The target was a bacterial DUF3168 domain-containing protein.

Target sequence: MNPKLAKWETRLHKLVREIDHHLENRYGDVWPLHPSRPKRGAAANPQYDGLFRVTAAFSAGYGSHLGPGYIVQIEIVTLSKVPADIREKIEQEAVDMLRAGLPEAFPGRELSVERDGPVFKIFGDLSID

Starting nanobody, numbered sequentially along the chain: EVQLVESGGGLVQPGRSLTLSCAASGFTFEFTLMGWYRQAPGKQRELVAAIPDDLIIYADSVKGRFTISRDNAKNSIYLQMNSLRPEDTALYYCARRTIDSSGNRYLYWGQGTQVTVSS

Computed backbone of the complex, before any changes:
Amino acid sequence: MNPKLAKWETRLHKLVREIDHHLENRYGDVWPLHPSRPKRGAAANPQYDGLFRVTAAFSAGYGSHLGPGYIVQIEIVTLSKVPADIREKIEQEAVDMLRAGLPEAFPGRELSVERDGPVFKIFGDLSID
Amino acid sequence: EVQLVESGGGLVQPGRSLTLSCAASGFTFEFTLMGWYRQAPGKQRELVAAIPDDLIIYADSVKGRFTISRDNAKNSIYLQMNSLRPEDTALYYCARRTIDSSGNRYLYWGQGTQVTVSS
Repeated sequence: MNPKLAKWETRLHKLVREIDHHLENRYGDVWPLHPSRPKRGAAANPQYDGLFRVTAAFSAGYGSHLGPGYIVQIEIVTLSKVPADIREKIEQEAVDMLRAGLPEAFPGRELSVERDGPVFKIFGDLSID
Repeated sequence: EVQLVESGGGLVQPGRSLTLSCAASGFTFEFTLMGWYRQAPGKQRELVAAIPDDLIIYADSVKGRFTISRDNAKNSIYLQMNSLRPEDTALYYCARRTIDSSGNRYLYWGQGTQVTVSS
């Protein structure tokens, strides 16, 4: 793996875990967990436990007008109905944290975050030269 | 030794109002999730209103009719319930996020106060 890419992904995954922990600390007890979901703390990676699953993965961008980038997904793992306006506020809080953390995760890179269908995408200057 | 005591429930006619109160003790009241949940016979407990921090969250079924408020000086939260409907009939619980000695988070529940809306 390219050493620069490995550093970016390490920092991005750290940022995503911080966002997941923040949302869990603030909202994690508002709705009951999906019955199949382990309690927060049961897994080393917070995307596998608790109320929130916040993930990032690279995508080549097939079918997206934003093209290639890192897809960020924010899922509230519950059978309860979450009001749409509250879901949007929680998502925006996570996106604000993501935007604030991008300069540290991708030093010297001009990047944007926008909604891309059901997920968010980090895109822009991701060249590895 | 967290203690939550709900009060203010009762039997009321449709369209009337009630105010529920929840007095909390045994913890610092500020900067922690508190809220109201309800359970009707044969149904699962559901969110009514919560204050996780400075955001107020209402279930869609009560928006515009119910108002949650917090009084840190009295270690209390309140639920003003207006325009009550028979569907609001339930046992109403006060809840507070609690952290045990192992650092695990959970909701601590009061005993509940009954609200019955009937002609």

All structures and all gains, losses and ties described here were computed rather than measured.

## Arg105→Tyr

Arg105→Tyr, in the binder's CDR3, underperformed the starting design in silico. The arginine had rested against target Glu24, hydrogen-bonded to Asn25 and formed a salt bridge with Asp29. Tyrosine cannot supply that charge, but the variant could not be placed reliably on the target, leaving the cause uncertain.

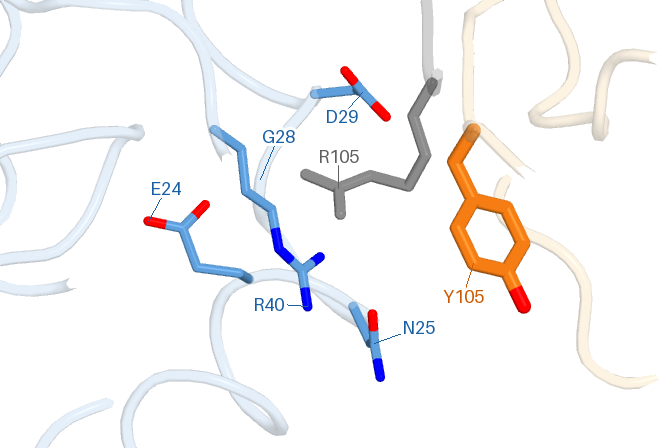
Arg105→Tyr, with the old side chain in gray, the new one in orange and target residues including Glu24, Asn25 and Asp29 in blue. Here and below, any dashes link polar atoms that lie close in one sampled model; the text follows the consensus of the predictions, so the two can differ.

## Arg97→Tyr

Also in CDR3, Arg97→Tyr brought a large predicted loss against the starting design. Arg97 had hydrogen-bonded to the backbone of target Asn25 and made a salt bridge with Asp29 while lying against it. No dependable pose emerged for tyrosine, whose rigid ring may fit poorly where a flexible side chain had been.

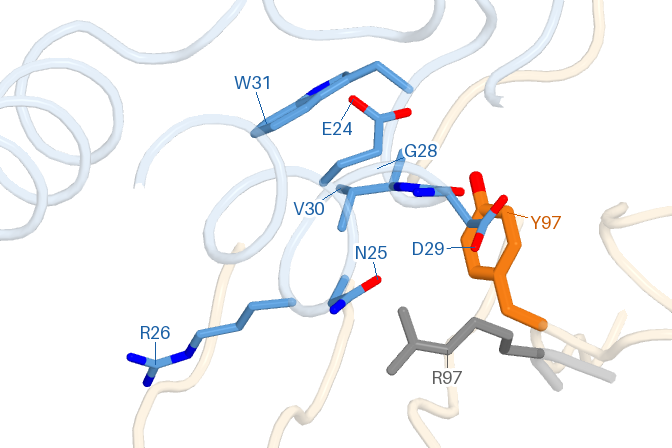
Arg97→Tyr laid onto the earlier design's pose, near target Asn25, Asp29 and Val30.

## Arg97→Ile

With Arg97→Ile, the modelled interaction became much weaker than the starting design's. The binding geometry was unresolved, although a branched hydrocarbon would plausibly be a poor neighbor for the target's polar backbone and charged Asp29.

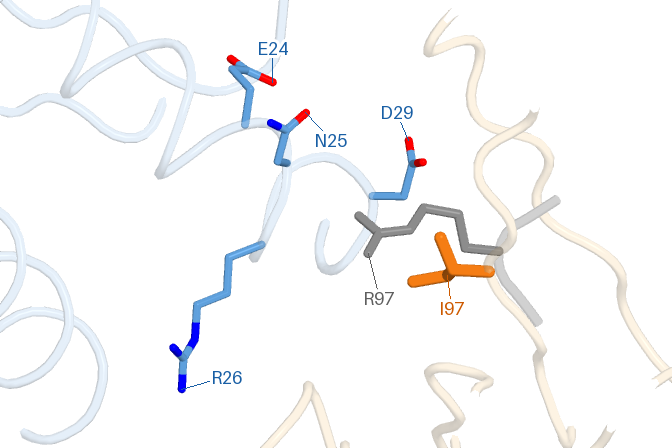
Arg97→Ile beside target Glu24, Asn25, Arg26 and Asp29.

## Phe29→Glu

Phe29→Glu, in CDR1, gave a predicted gain and became the running best. Neither side chain made a steady contact with the target. Elsewhere, binder Arg97 gained a hydrogen bond to the backbone of target Gly28, while binder Arg105 lost its bond to target Asn25. The benefit was presumably indirect, perhaps through the shape of the loop, but the contacts did not establish a cause.

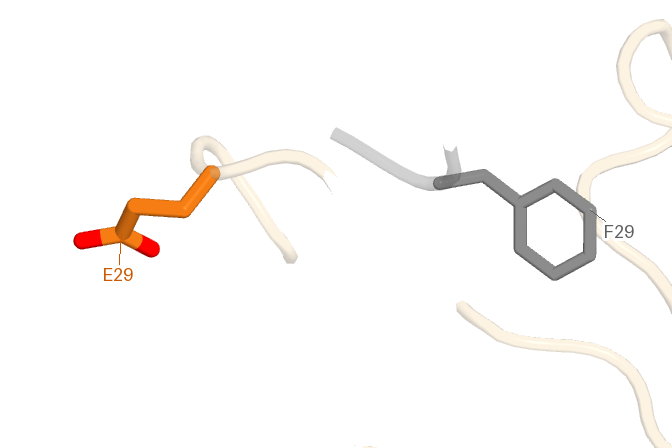
Phe29→Glu, with the old binder laid onto the new pose and no target residue close enough to draw.

## Leu107→Asn

The CDR3 mutation Leu107→Asn was expected to reduce affinity sharply relative to the running best. Both residues only grazed target Asp29, but other contacts disappeared: binder Leu33 with target Asp29, binder Arg97 with the Gly28 backbone, and the packing of binder Arg105 against Glu24. Leucine may therefore have supported neighboring side chains in a way that polar asparagine could not.

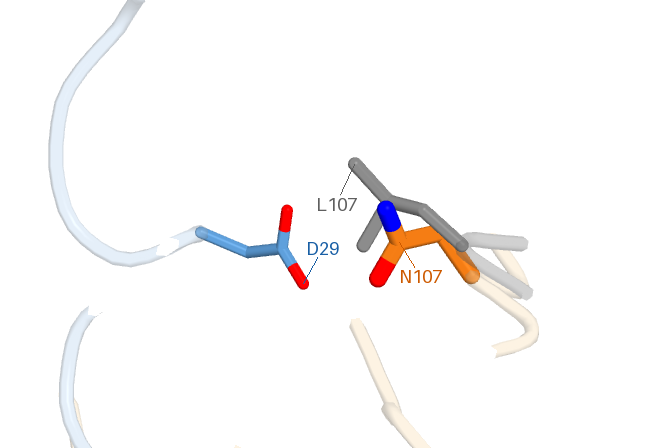
Leu107→Asn next to target Asp29.

## Arg97→Glu

Arg97→Glu fell far short of the running best in silico. In that design, arginine hydrogen-bonded to the backbone of target Asn25, Arg26 and Gly28 and paired with Asp29. The variant had no trustworthy pose, but repulsion between glutamate and target Asp29 was a reasonable explanation.

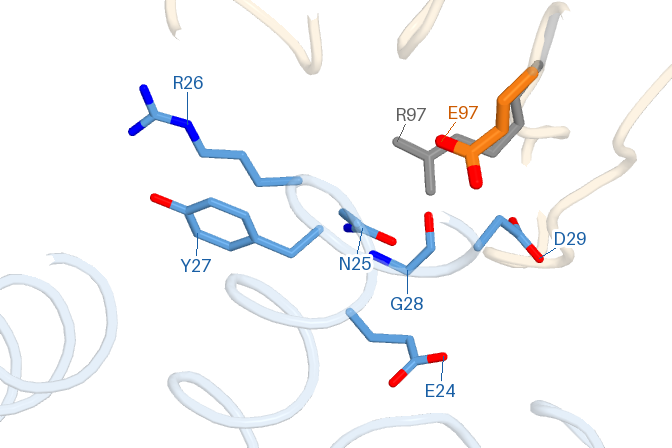
Arg97→Glu laid onto the earlier design's pose, alongside target Glu24 through Asp29.

## Pro52→Asp

In CDR2, Pro52→Asp weakened the modelled interaction. Proline had sat against target Tyr27 and Val30, whereas aspartate formed a salt bridge with target Arg26. Binder Leu33 also lost contact with target Asp29 and Val30, and binder Arg97 lost its bond to Gly28. The new charge pair apparently did not repay the lost packing.

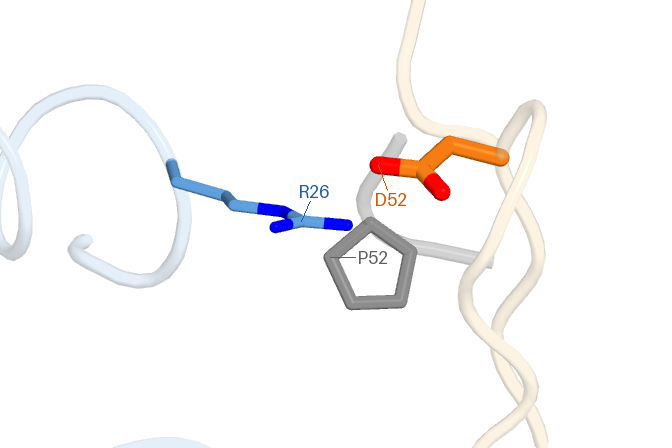
Pro52→Asp near target Arg26, with the old binder laid onto the new pose.

## Arg97→Lys

A predicted loss followed Arg97→Lys. Lysine kept the packing and salt bridge with target Asp29 and the bond to the Gly28 backbone, but not the bonds to Asn25 and Arg26. Binder Arg105 also lost a salt bridge with target Glu24. Positive charge alone thus seemed insufficient to reproduce the fit of arginine, whose broad guanidinium group can donate hydrogen bonds in several directions.

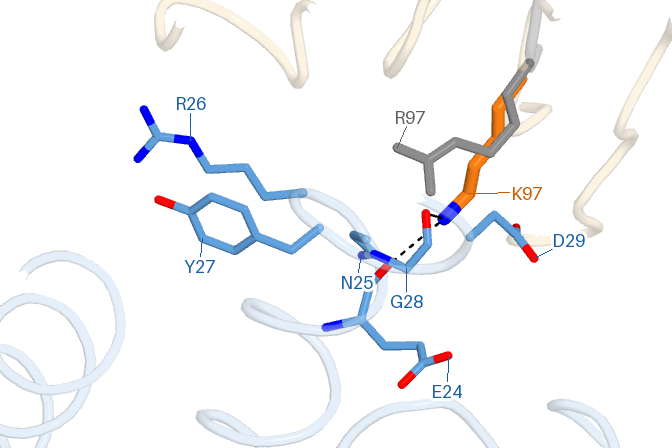
Arg97→Lys with target residues Glu24 through Asp29.

## Arg97→Tyr alongside Glu29

Arg97→Tyr, now made in the binder carrying Glu29, underperformed by a wide margin in silico. Again no reliable pose was found, suggesting that the ring suited this site poorly in either background.

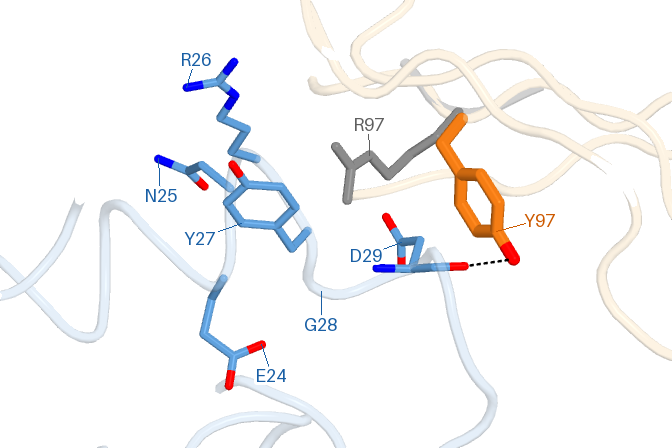
Arg97→Tyr beside the target stretch from Glu24 to Asp29.

## Arg97→Ala

Arg97→Ala left predicted affinity about unchanged, and the running best kept its arginine. Alanine still touched target Asp29 but made neither the salt bridge nor the backbone hydrogen bonds. Meanwhile, the backbone of binder Pro52 gained a hydrogen bond to target Arg26, binder Arg105 settled against Gly28, and binder Ile57 lost contact with Tyr27.

Arginine's polar contacts were evidently dispensable in the model. The other replacements may have suffered more from adding an ill-fitting side chain than from removing arginine, while alanine left room for compensating adjustments.

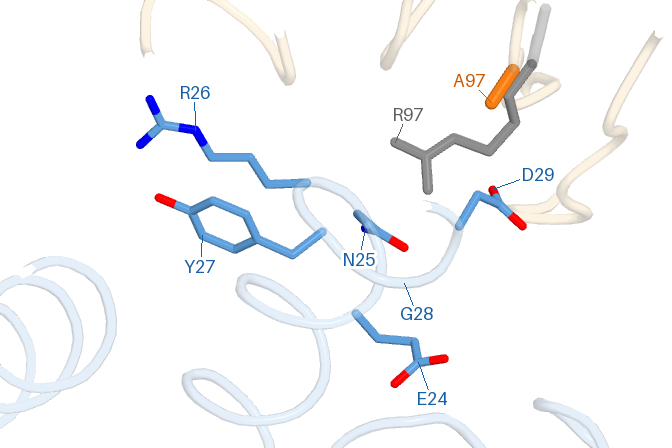
Arg97→Ala near target residues including Asn25, Arg26, Gly28 and Asp29.

## Arg105→Tyr alongside Glu29

In the binder carrying Glu29, Arg105→Tyr outperformed the running best in silico and was carried forward. Here arginine had formed salt bridges with target Glu24 and Asp29, bonded to the Glu24 backbone and leaned on Glu24 and Arg40. Tyrosine instead hydrogen-bonded to target Asn25 and lay against Asn25 and Arg40, roles suited to its hydroxyl and flat ring. Binder Arg97 gained a bond to the Glu24 backbone and packing against Gly28.

The same mutation had been a predicted loss in the starting design. The backgrounds differed only at binder position 29, so a residue with no steady target contact appeared to change what the interface could accept.

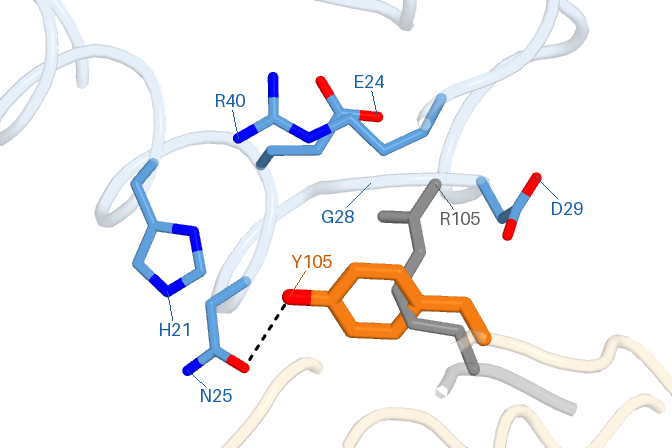
Arg105→Tyr among target residues including Glu24, Asn25, Asp29 and Arg40.

## Ile57→Phe

Ile57→Phe, in CDR2, made the modelled interaction far weaker than that of the new running best. Isoleucine had nestled against a hydrophobic patch formed by target Tyr27, Trp31 and Ile86. Phenylalanine is also hydrophobic, so its size or shape may have been the problem, though there was no credible pose to confirm this.

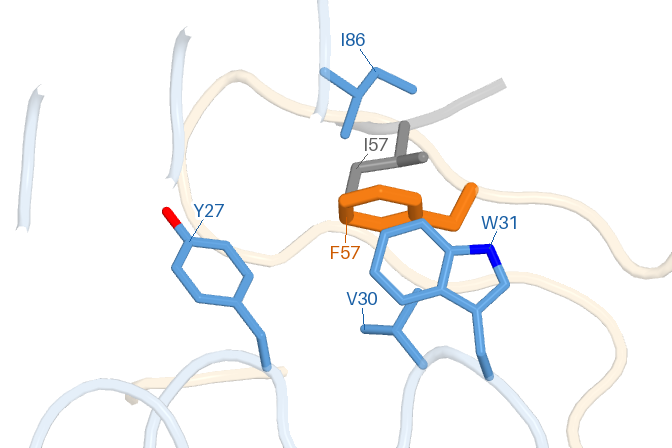
Ile57→Phe with target Tyr27, Val30, Trp31 and Ile86.

## Leu55→Gly

Nearby in CDR2, Leu55→Gly produced a large predicted loss. Leucine had contacted target Tyr27 and Lys89, while glycine held no lasting contact, and binder Pro52 also parted from target Val30. Removing the side chain probably cost buried surface and may have loosened the loop.

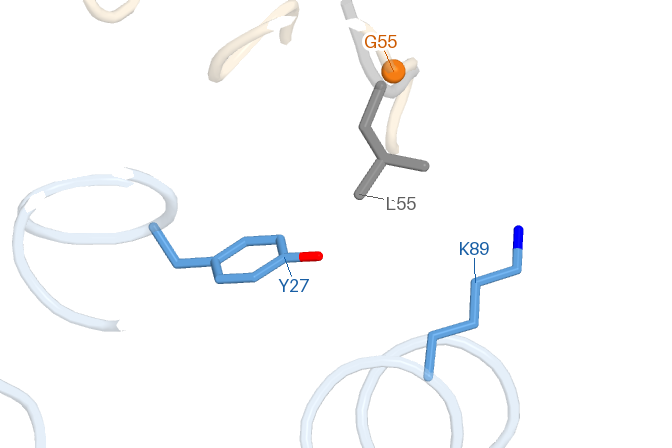
Leu55→Gly beside target Tyr27 and Lys89.

## Leu55→Trp

Leu55→Trp was expected to reduce affinity, so leucine stayed. Tryptophan retained the contacts with target Tyr27 and Lys89 and also reached Ile86. The contacts alone did not explain the loss, although the bulky ring may have fitted less comfortably than leucine.

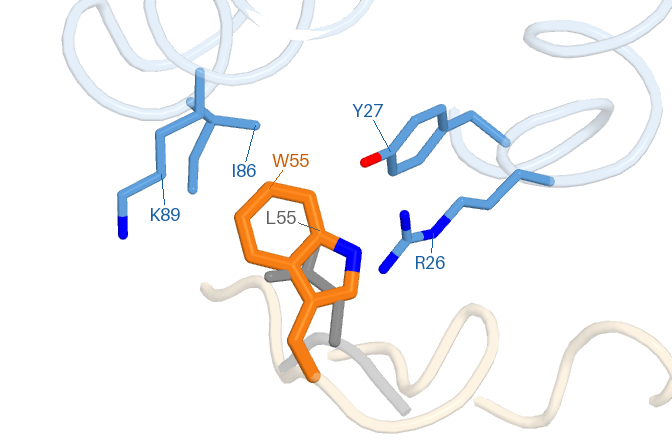
Leu55→Trp near target Arg26, Tyr27, Ile86 and Lys89.

## Leu33→Tyr

The CDR1 variant Leu33→Tyr greatly underperformed the running best in silico. Leucine had rested on target Asp29 and Val30. Tyrosine kept the Val30 packing and hydrogen-bonded to the backbone of Gly28, Asp29 and Val30, but binder Tyr37 and Pro52 stopped packing against Val30. A hydroxyl must shed water to enter an interface, and the new bonds may not have covered that cost.

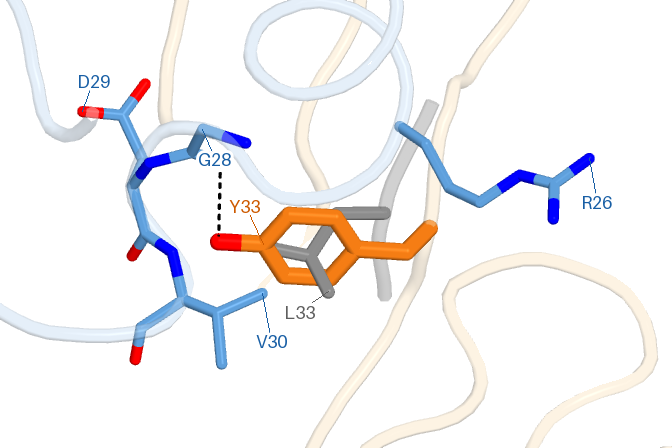
Leu33→Tyr with target Arg26, Gly28, Asp29 and Val30.

## Arg97→Leu

Predicted affinity dropped steeply with Arg97→Leu. In the running best, arginine bonded to the backbone of target Glu24, Asn25 and Gly28 and paired with Asp29. The leucine variant could not be positioned with confidence. As with isoleucine, a sizeable nonpolar group probably suited these polar surroundings poorly.

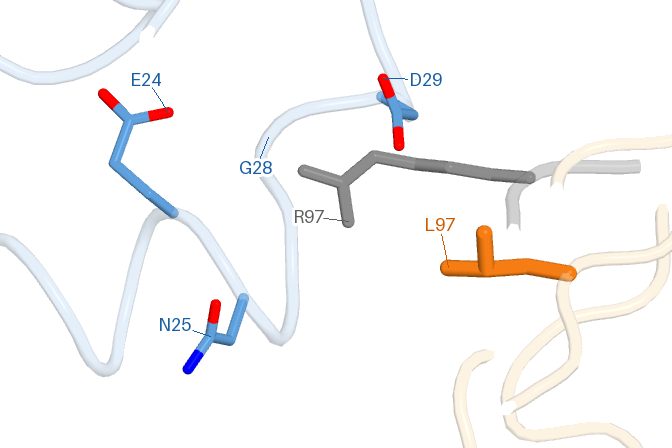
Arg97→Leu beside target Glu24, Asn25, Gly28 and Asp29.

## Leu33→Phe

Leu33→Phe strengthened the modelled interaction and became the running best. Like leucine, phenylalanine lay against target Asp29 and Val30, perhaps filling the space more fully. Binder Pro52 gained packing against target Arg26, while binder Tyr37 and Pro52 lost theirs against Val30. Those same losses had accompanied tyrosine, which pointed to its hydroxyl, rather than its ring, as the liability.

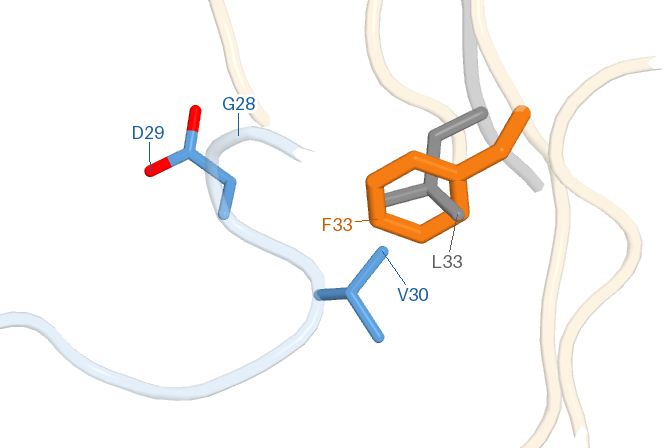
Leu33→Phe next to target Gly28, Asp29 and Val30.

## The overall best design

The best design combined Phe29→Glu/Leu33→Phe/Arg105→Tyr. It far outperformed the starting nanobody in silico, and its interface was predicted with confidence.

Final sequence: EVQLVESGGGLVQPGRSLTLSCAASGFTEEFTFMGWYRQAPGKQRELVAAIPDDLIIYADSVKGRFTISRDNAKNSIYLQMNSLRPEDTALYYCARRTIDSSGNYYLYWGQGTQVTVSS

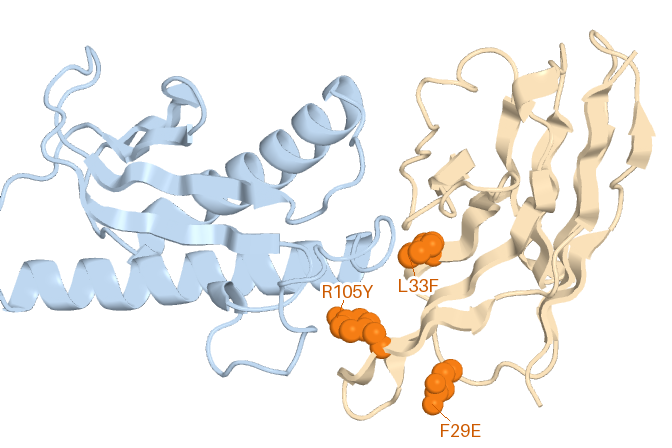
The final complex, with the target in pale blue, the binder in pale orange and the side chains from Phe29→Glu/Leu33→Phe/Arg105→Tyr as orange spheres.

## What this target wants from a binder

The predictions favored closely fitted nonpolar side chains around target Tyr27, Val30, Trp31 and Ile86. On the binder, that meant phenylalanine at 33, proline at 52 and the medium-sized aliphatic residues Leu55 and Ile57. Binder Tyr37 bonded to the target Val30 backbone and binder Leu47 touched Trp31, while binder Asp54, Asp60 and Lys63 formed salt bridges with target Arg26, Lys81 and Asp85, respectively. These latter positions were never varied, so their preferences remained untested.

Along the target's polar surface around Glu24, Asn25 and Asp29, the predictions favored arginine at binder position 97, with alanine about equal. They also preferred Glu29 and Leu107 in the binder despite little or no direct contact, and favored Tyr105 only once Glu29 was present.

The modelling argued against tyrosine, isoleucine, leucine, glutamate or lysine at 97, tyrosine at 33, aspartate at 52, glycine or tryptophan at 55, phenylalanine at 57 and asparagine at 107. An added hydrogen bond, salt bridge or packing contact did not by itself bring a predicted gain, and the fit of the whole side chain among its neighbors appeared to matter more.